Mutating a nanobody against a gene transfer agent family protein

Target, a gene transfer agent family protein: MQPEAPSHRQFFGDRERAFSLPPELIVELERITGAGIGGLCRRLFSGDFHHREIIETIRLGLIGGGENPEPAAALIAAYAANRPLAETYPLAVAILETAWFGQSQEQANG

Starting nanobody, numbered sequentially along the chain: QVQLQESGGGLVQPGGSLRLSCAASGTIISETIMGWYRQAPGKERELVASILRSGRTWYAESVEGRFTISRDNVKNTLYLQMNSLKPEDTAMYYCRDIMRNSWGQGTQVTVSS

Structure prediction before any mutation:
Amino acid sequence: MQPEAPSHRQFFGDRERAFSLPPELIVELERITGAGIGGLCRRLFSGDFHHREIIETIRLGLIGGGENPEPAAALIAAYAANRPLAETYPLAVAILETAWFGQSQEQANG
Amino acid sequence: QVQLQESGGGLVQPGGSLRLSCAASGTIISETIMGWYRQAPGKERELVASILRSGRTWYAESVEGRFTISRDNVKNTLYLQMNSLKPEDTAMYYCRDIMRNSWGQGTQVTVSS
């Protein structure tokens, strides 16, 4: 039995979606942003972020949650790229929080 | 119009303890990311601890195991329990609503023998 990667579930765009960052996607996030995952989490948990870090966290989270890459990019264009940071930043934090701490009991019971 | 009011700072000997409070209005602290920051003279302001909407907490390495961030959602008040204080903890401490980028006025903590 292989352990499941932790995931965050949240309404995004037109329905509830899963977001997950398994190790391969963490490495990809590090490559794209140029930041180590530990520093990225510290900065995003403290409100110190670049816009690209938010967007790529959400995009890679969608892919880890089961979306193919091209549909994930389309979802970003439709529902994240031009939205207020007050909407997108908390989602990016929730994705990183889940990768760091594991899935919360509230999400698991939902 | 977020308003954050820190209190509880003061003078304390090394090894002592202090508890900082941050009373909040104009925001609901359980629905945002709250943090404590500090700034020593001649240094940049740095994160000490944060508490996420989930209640999970994050700490700077320099304070891990000694400081505890917590909140009382009924009183809408953020806390920082500081134990085993060291002279290097001397700084002005600030409460922040991280998502709204709102700061309190700060409270001074001085650790000196």

Every structure and binding outcome here was computed rather than measured.

1. The first mutant was Ile98→Leu, and predicted affinity improved greatly. The starting nanobody had no reliable placement on the target, whereas Leu98, in CDR3, rested against target Ser46. Moving the side chain's branch away from the backbone may have let the loop fit. This became the working design.

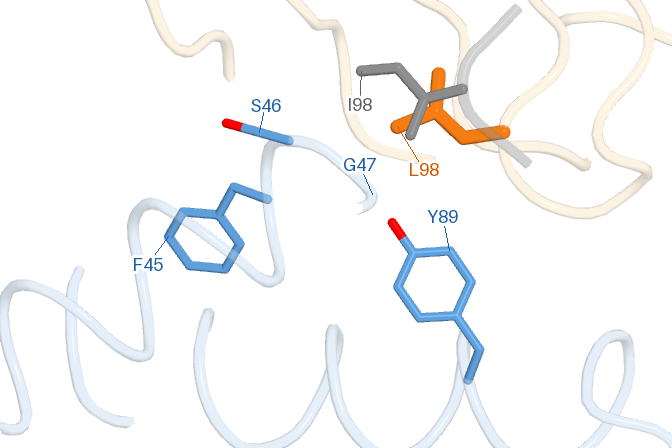
Ile98→Leu near target Ser46 and Tyr89, with the old side chain gray, the new one orange and target residues blue. Here and below, any dashes link polar atoms that lie close in one sampled model; the description keeps to bonds found in a majority of the models.

2. The Ser50→Asn form was predicted to grip far less tightly than the working design. In CDR2, Ser50 had hydrogen-bonded to the backbone of target Phe45, and the mutant could not be placed reliably. Asparagine can hydrogen-bond too, but its amide was perhaps too bulky here.

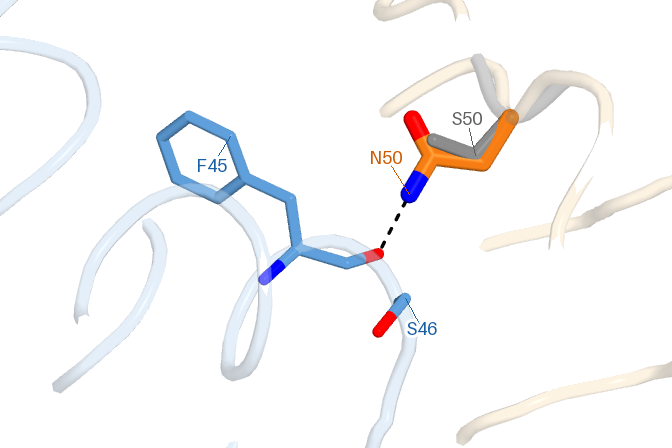
Ser50→Asn beside target Phe45 and Ser46.

3. The Arg53→Glu + Leu98→Val mutant lost much of its predicted affinity. Arg53, in CDR2, had hydrogen-bonded to the backbone of target Pro90, and Leu98 had met target Ser46; now no convincing complex emerged. Valine is beta-branched like the original isoleucine, a possible cause, though the charge reversal came with it.

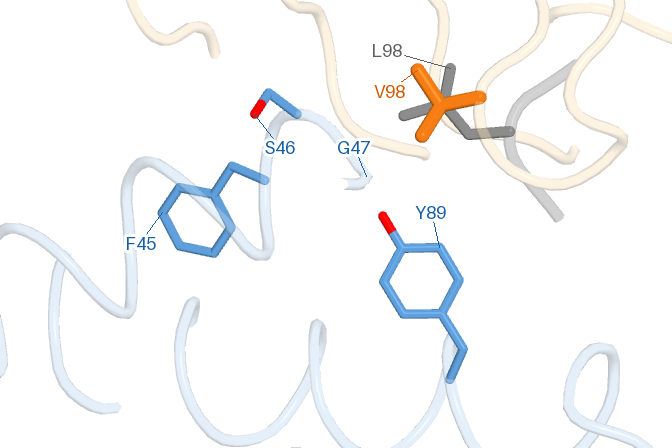
Leu98→Val near target Ser46 and Tyr89.

4. With Leu52→Phe + Arg53→Gln + Leu98→Phe, modelled engagement faded sharply. Leu52, in CDR2, had lain against target Phe45, Val93 and Glu97, while the other two reached target Pro90 and Ser46. The mutant's placement was uncertain, so I could not single out a culprit.

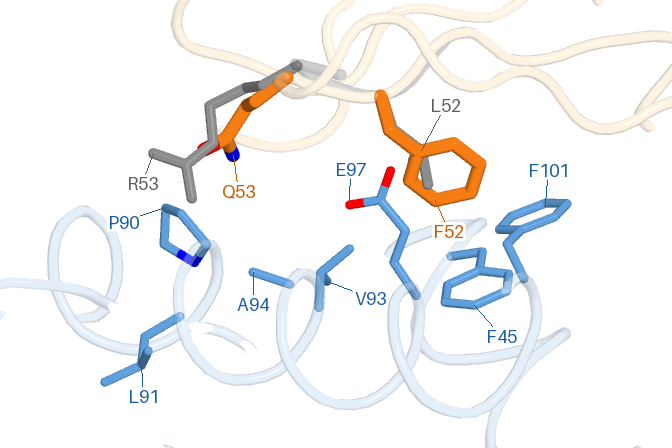
Leu52→Phe + Arg53→Gln near target Phe45, Pro90, Val93 and Glu97.

5. In silico, the affinity of Ser54→Lys fell far below the working design's. Ser54, in CDR2, had hydrogen-bonded to target Glu97. Lysine might seem a natural partner for that acid, but it gave no dependable complex, suggesting that a short hydroxyl fitted better than a long cation.

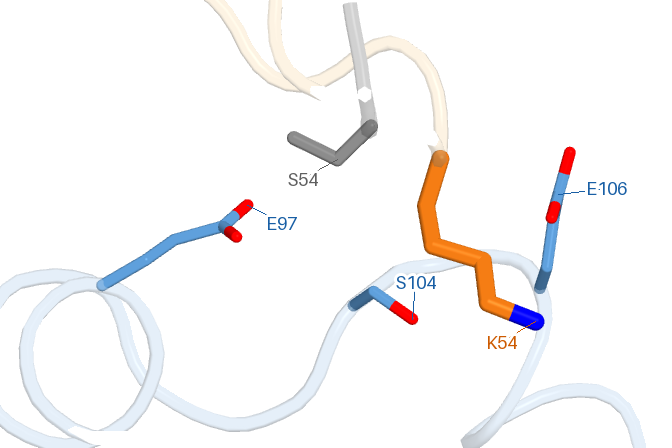
Ser54→Lys near target Glu97, Ser104 and Glu106.

6. Leu52→Gly + Leu98→Arg was predicted to make a much looser binder. No clear binding mode remained. Glycine removed the side chain that had covered target Phe45 and Val93, and arginine put a long, charged group where leucine had met target Ser46. Either could have been responsible.

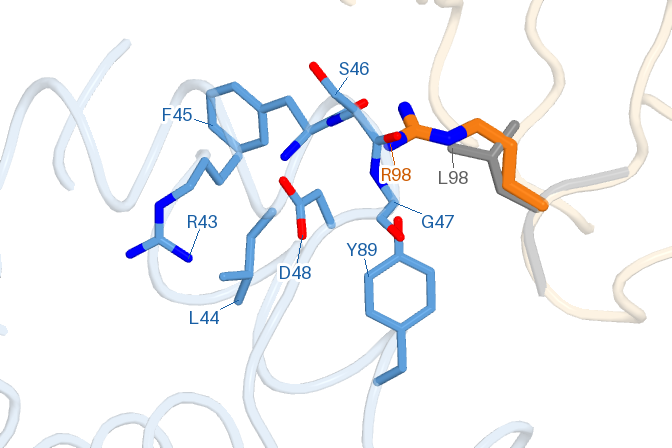
Leu98→Arg, overlaid on the earlier pose, near target Ser46, Asp48 and Tyr89.

7. Next came Leu52→Gln + Ser54→Thr + Arg96→Lys, and predicted affinity worsened greatly. Arg96, in CDR3, had only grazed target Ser46 and Gly47. The other mutations put a polar amide by target Phe45 and Val93 and added a methyl beside the hydroxyl that bonded target Glu97. Without a trustworthy structure, their effects stayed entangled.

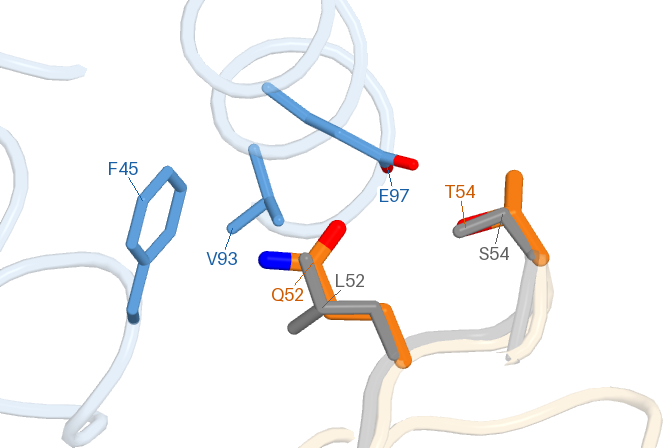
Leu52→Gln + Ser54→Thr, overlaid on the earlier pose, near target Phe45, Val93 and Glu97.

8. The Trp58→Phe + Met99→Thr + Arg100→His form was predicted to grip more tightly. In CDR2, the smaller Phe58 kept tryptophan's contacts with target Arg42 and Phe45 but gave up target Trp100 and Phe101. In CDR3, Thr99 retained methionine's contact with target Pro90 and added target Ala86. His100 also brushed that alanine, whereas Arg100 had lacked a steady partner. More compact side chains may have seated better, though none could be credited alone. All three entered the working design.

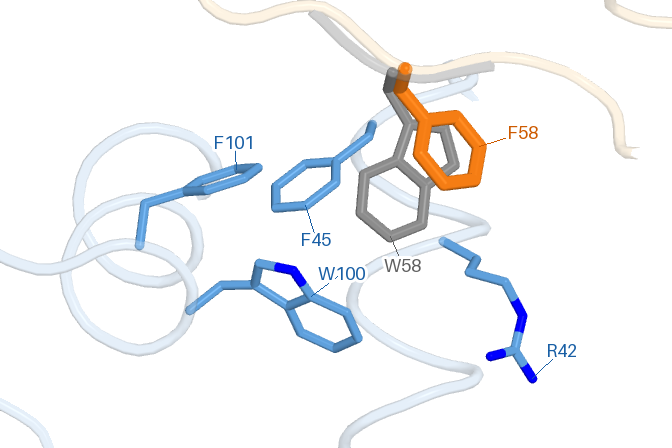
Trp58→Phe among target Arg42, Phe45, Trp100 and Phe101.

9. The Ser50→Gly + Arg53→Lys mutant suffered a large loss of predicted affinity. Both original residues had hydrogen-bonded to the target backbone, at Phe45 and Pro90 respectively, and the mutant found no settled position. Glycine lacks the hydroxyl, while lysine keeps arginine's charge but changes its bonding geometry.

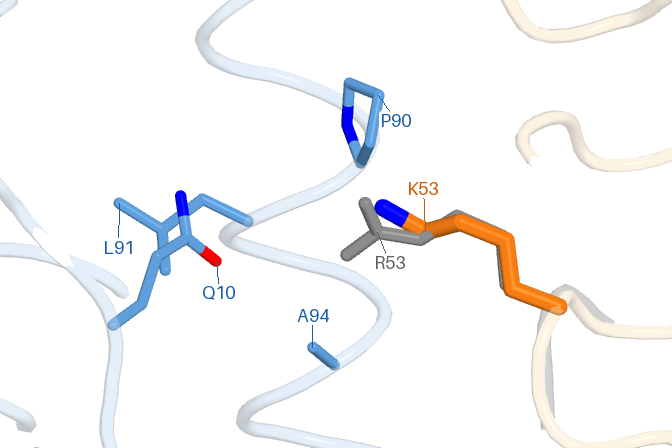
Arg53→Lys, overlaid on the earlier pose, near target Pro90, Leu91 and Ala94.

10. With Leu52→Asn + Thr99→Ile, computed engagement weakened drastically. No credible complex formed. Asparagine was plausibly too short and polar to replace leucine against target Phe45 and Val93, although the larger isoleucine could also have crowded target Ala86 and Pro90.

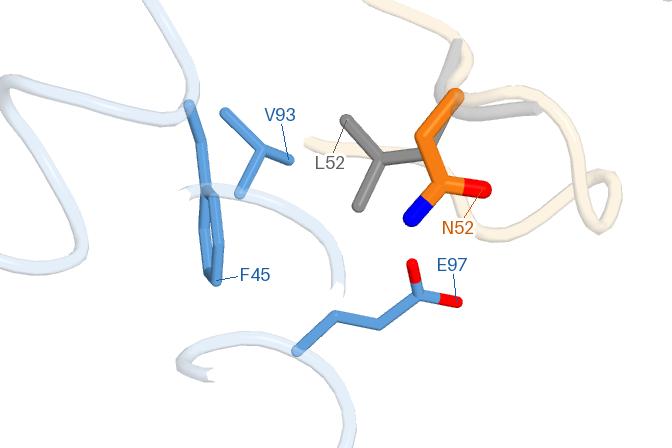
Leu52→Asn, overlaid on the earlier pose, near target Phe45, Val93 and Glu97.

11. The computed affinity of Ser54→Gly declined steeply from the working design's. The hydroxyl that had bonded target Glu97 was gone, along with any reliable placement. Since both lysine and glycine had fared badly, that bond probably mattered, though added loop flexibility may have contributed.

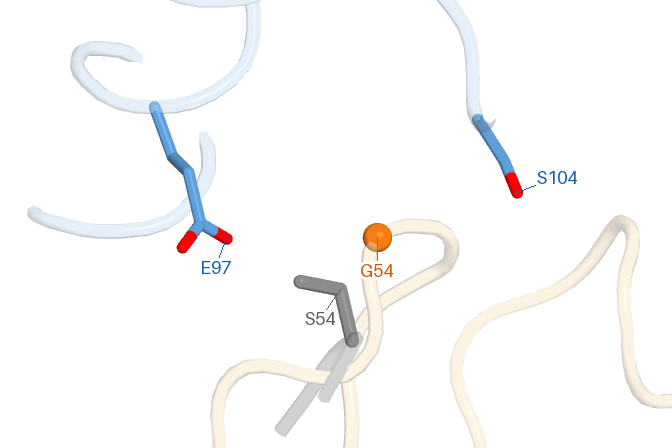
Ser54→Gly beside target Glu97 and Ser104.

12. Leu52→Ala made the nanobody a far looser binder in the prediction. Its position on the target became uncertain. Alanine is nonpolar too, so this lone mutation suggested that the site needed enough bulk to reach target Phe45, Val93 and Glu97.

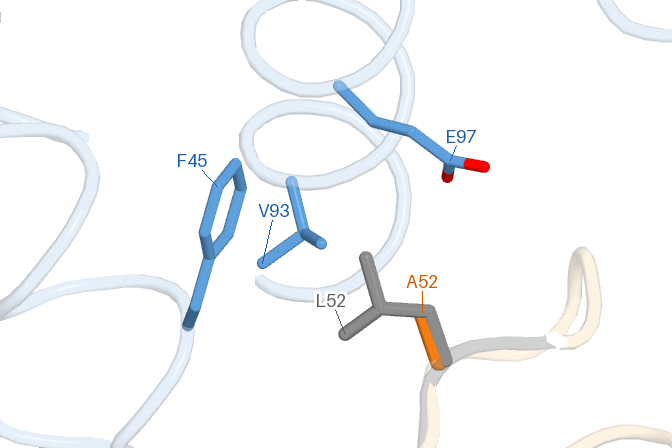
Leu52→Ala, overlaid on the earlier pose, near target Phe45, Val93 and Glu97.

13. Arg53→Ser followed, and predicted affinity worsened greatly. The complex still formed, but Ser53 had no steady partner in place of arginine's bond to target Pro90. Binder Arg56 also lost its hydrogen bond to the backbone of target Gly102 and its contact with target Ser104, hinting at a wider shift in CDR2.

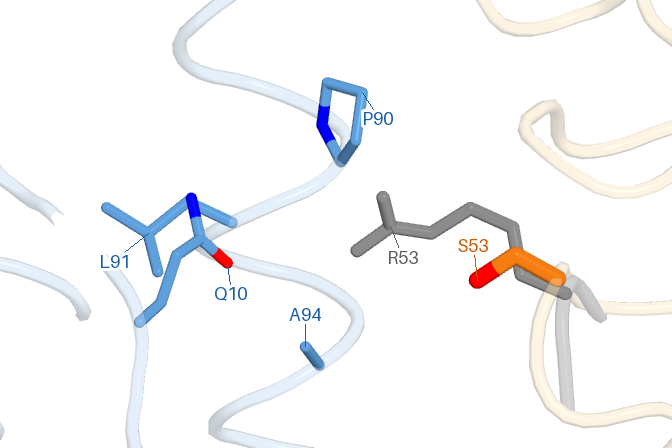
Arg53→Ser near target Gln10, Pro90, Leu91 and Ala94.

14. The Leu52→Phe + Arg53→Glu form gripped more tightly in the model. Phe52 kept leucine's contacts with target Phe45, Val93 and Glu97 and also reached target Phe101. Glu53 merely skimmed target Pro90, without arginine's hydrogen bond. Elsewhere, binder Phe58 picked up target Trp100, and binder Arg96 hydrogen-bonded to the backbone of target Ser46. Fuller aromatic packing may have outweighed the lost bond, though neither mutation was tested alone. Both had appeared in poor mutants that also replaced Leu98, casting suspicion on those replacements. The pair joined the working design.

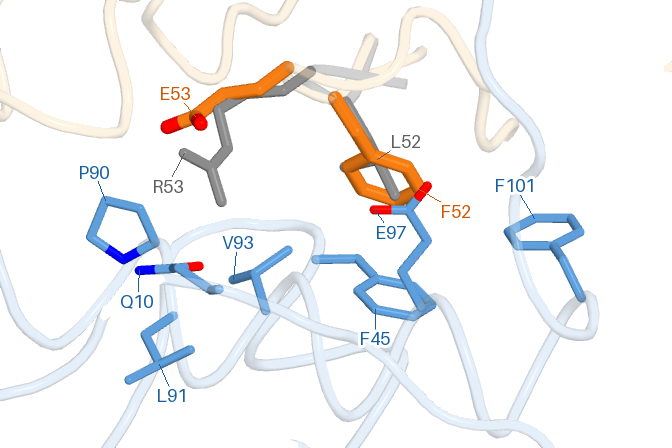
Leu52→Phe + Arg53→Glu among target Phe45, Pro90, Val93, Glu97 and Phe101.

15. The Ile33→Val + Phe58→Ser mutant lost a great deal of predicted affinity. Ile33, in CDR1, had nestled against target Tyr89, Pro90 and Val93, and Phe58 against target Arg42, Phe45 and Trp100. Shrinking both left no convincing complex, presumably because too much nonpolar surface was removed.

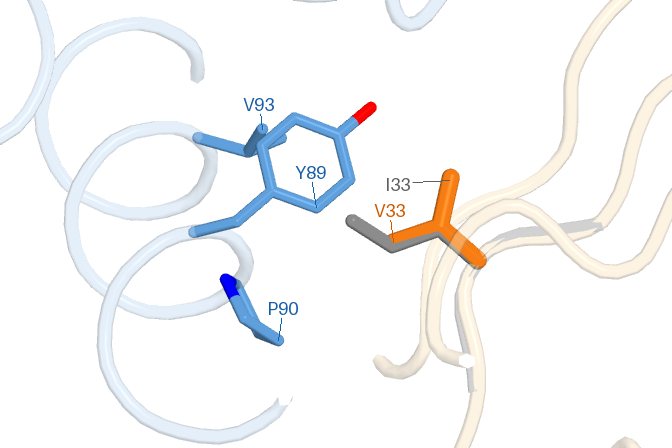
Ile33→Val, overlaid on the earlier pose, near target Tyr89, Pro90 and Val93.

16. With Phe52→Leu + Glu53→Ile + Thr99→Gln, predicted engagement faded. Leu52 no longer reached target Phe101, Ile53 touched target Pro90 as lightly as glutamate had, and Gln99 kept that proline but lost target Ala86. Binder Phe58's contact with target Trp100 and binder Arg96's bond to target Ser46 also vanished, consistent with Phe52 having helped seat the interface.

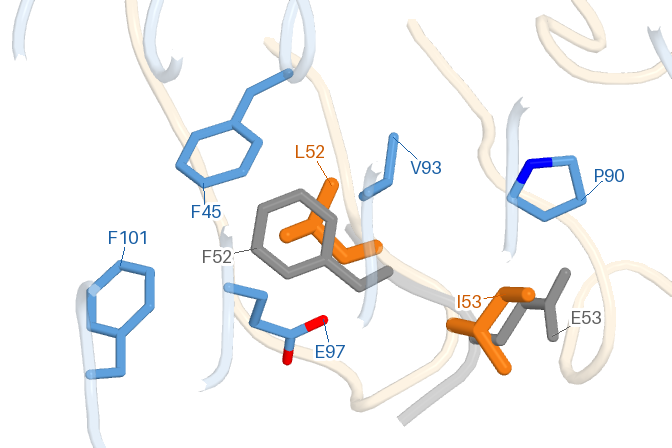
Phe52→Leu + Glu53→Ile near target Phe45, Pro90 and Phe101.

17. In silico, affinity for Ser54→Gln + Leu98→Ile dropped far below the working design's. The mutant had no dependable placement. It lengthened the partner of target Glu97 and restored beta-branching where leucine now met target Ser46 and Tyr89. Earlier single mutations made both changes suspect.

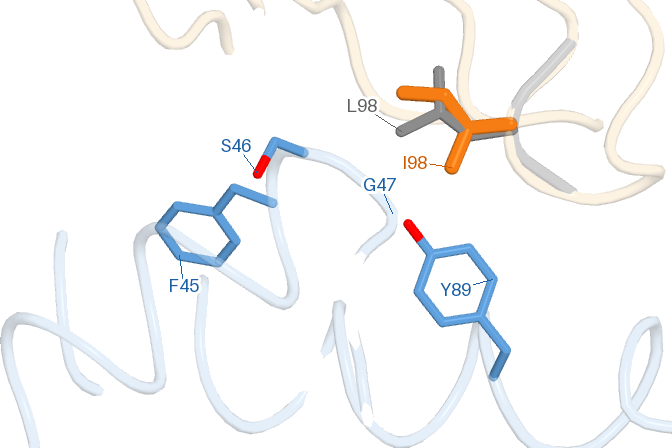
Leu98→Ile, overlaid on the earlier pose, near target Ser46 and Tyr89.

18. Gly55→Ala + Leu98→Gly was predicted to give a much looser binder. Position 55, in CDR2, had no steady target contact either way. Gly98 lost target Ser46 and only grazed target Tyr89. New packing of framework Tyr37 on target Ser46 and binder Phe58 on target Phe101 did not compensate. The missing leucine seemed the likelier cause, though alanine could have strained CDR2.

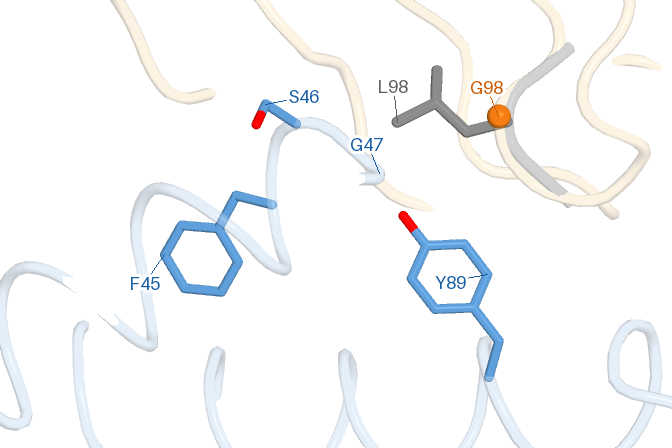
Leu98→Gly near target Ser46 and Tyr89.

The best design was mutant 14, carrying Leu52→Phe + Arg53→Glu + Trp58→Phe + Ile98→Leu + Met99→Thr + Arg100→His. It had a confidently modelled interface and far better predicted binding than the start.

Its sequence: QVQLQESGGGLVQPGGSLRLSCAASGTIISETIMGWYRQAPGKERELVASIFESGRTFYAESVEGRFTISRDNVKNTLYLQMNSLKPEDTAMYYCRDLTHNSWGQGTQVTVSS

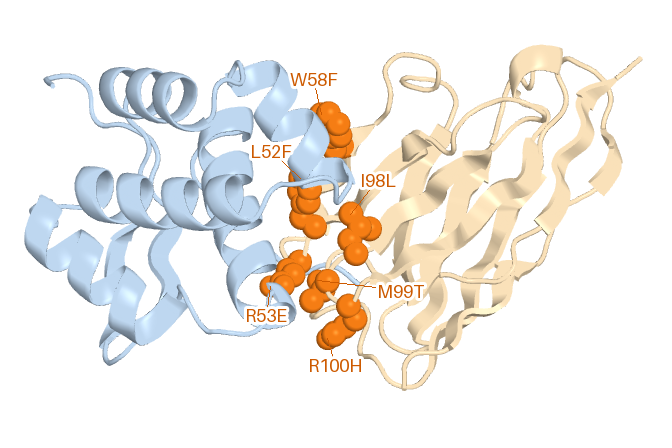
The whole final complex, with the target pale blue, the binder pale orange and side chains that differ from the start as orange spheres.

Against this target, the predictions favored substantial nonpolar side chains over the helical surface: binder Phe52 against target Phe45, Val93 and Phe101, binder Phe58 against target Arg42, Phe45 and Trp100, and binder Ile33 against target Tyr89, Pro90 and Val93. In CDR3 they favored leucine at 98 against target Ser46 and Tyr89, the only gain traced to a single mutation, with a compact Thr99 beside target Ala86 and Pro90.

They also favored small hydroxyls at binder positions 50 and 54, bonding to the target's Phe45 backbone and to its Glu97. Binder Arg56, never mutated, formed a salt bridge with target Glu97 and a bond to the target's Gly102 backbone, while binder Tyr37 and Arg96 bonded to the backbone of target Ser46. Binder position 53 seemed to depend on context, with glutamate accepted alongside Phe52. The predictions argued against serine at 53, replacing Ser50 or Ser54, small or polar residues at 52, and exchanging Leu98 even for its isomer.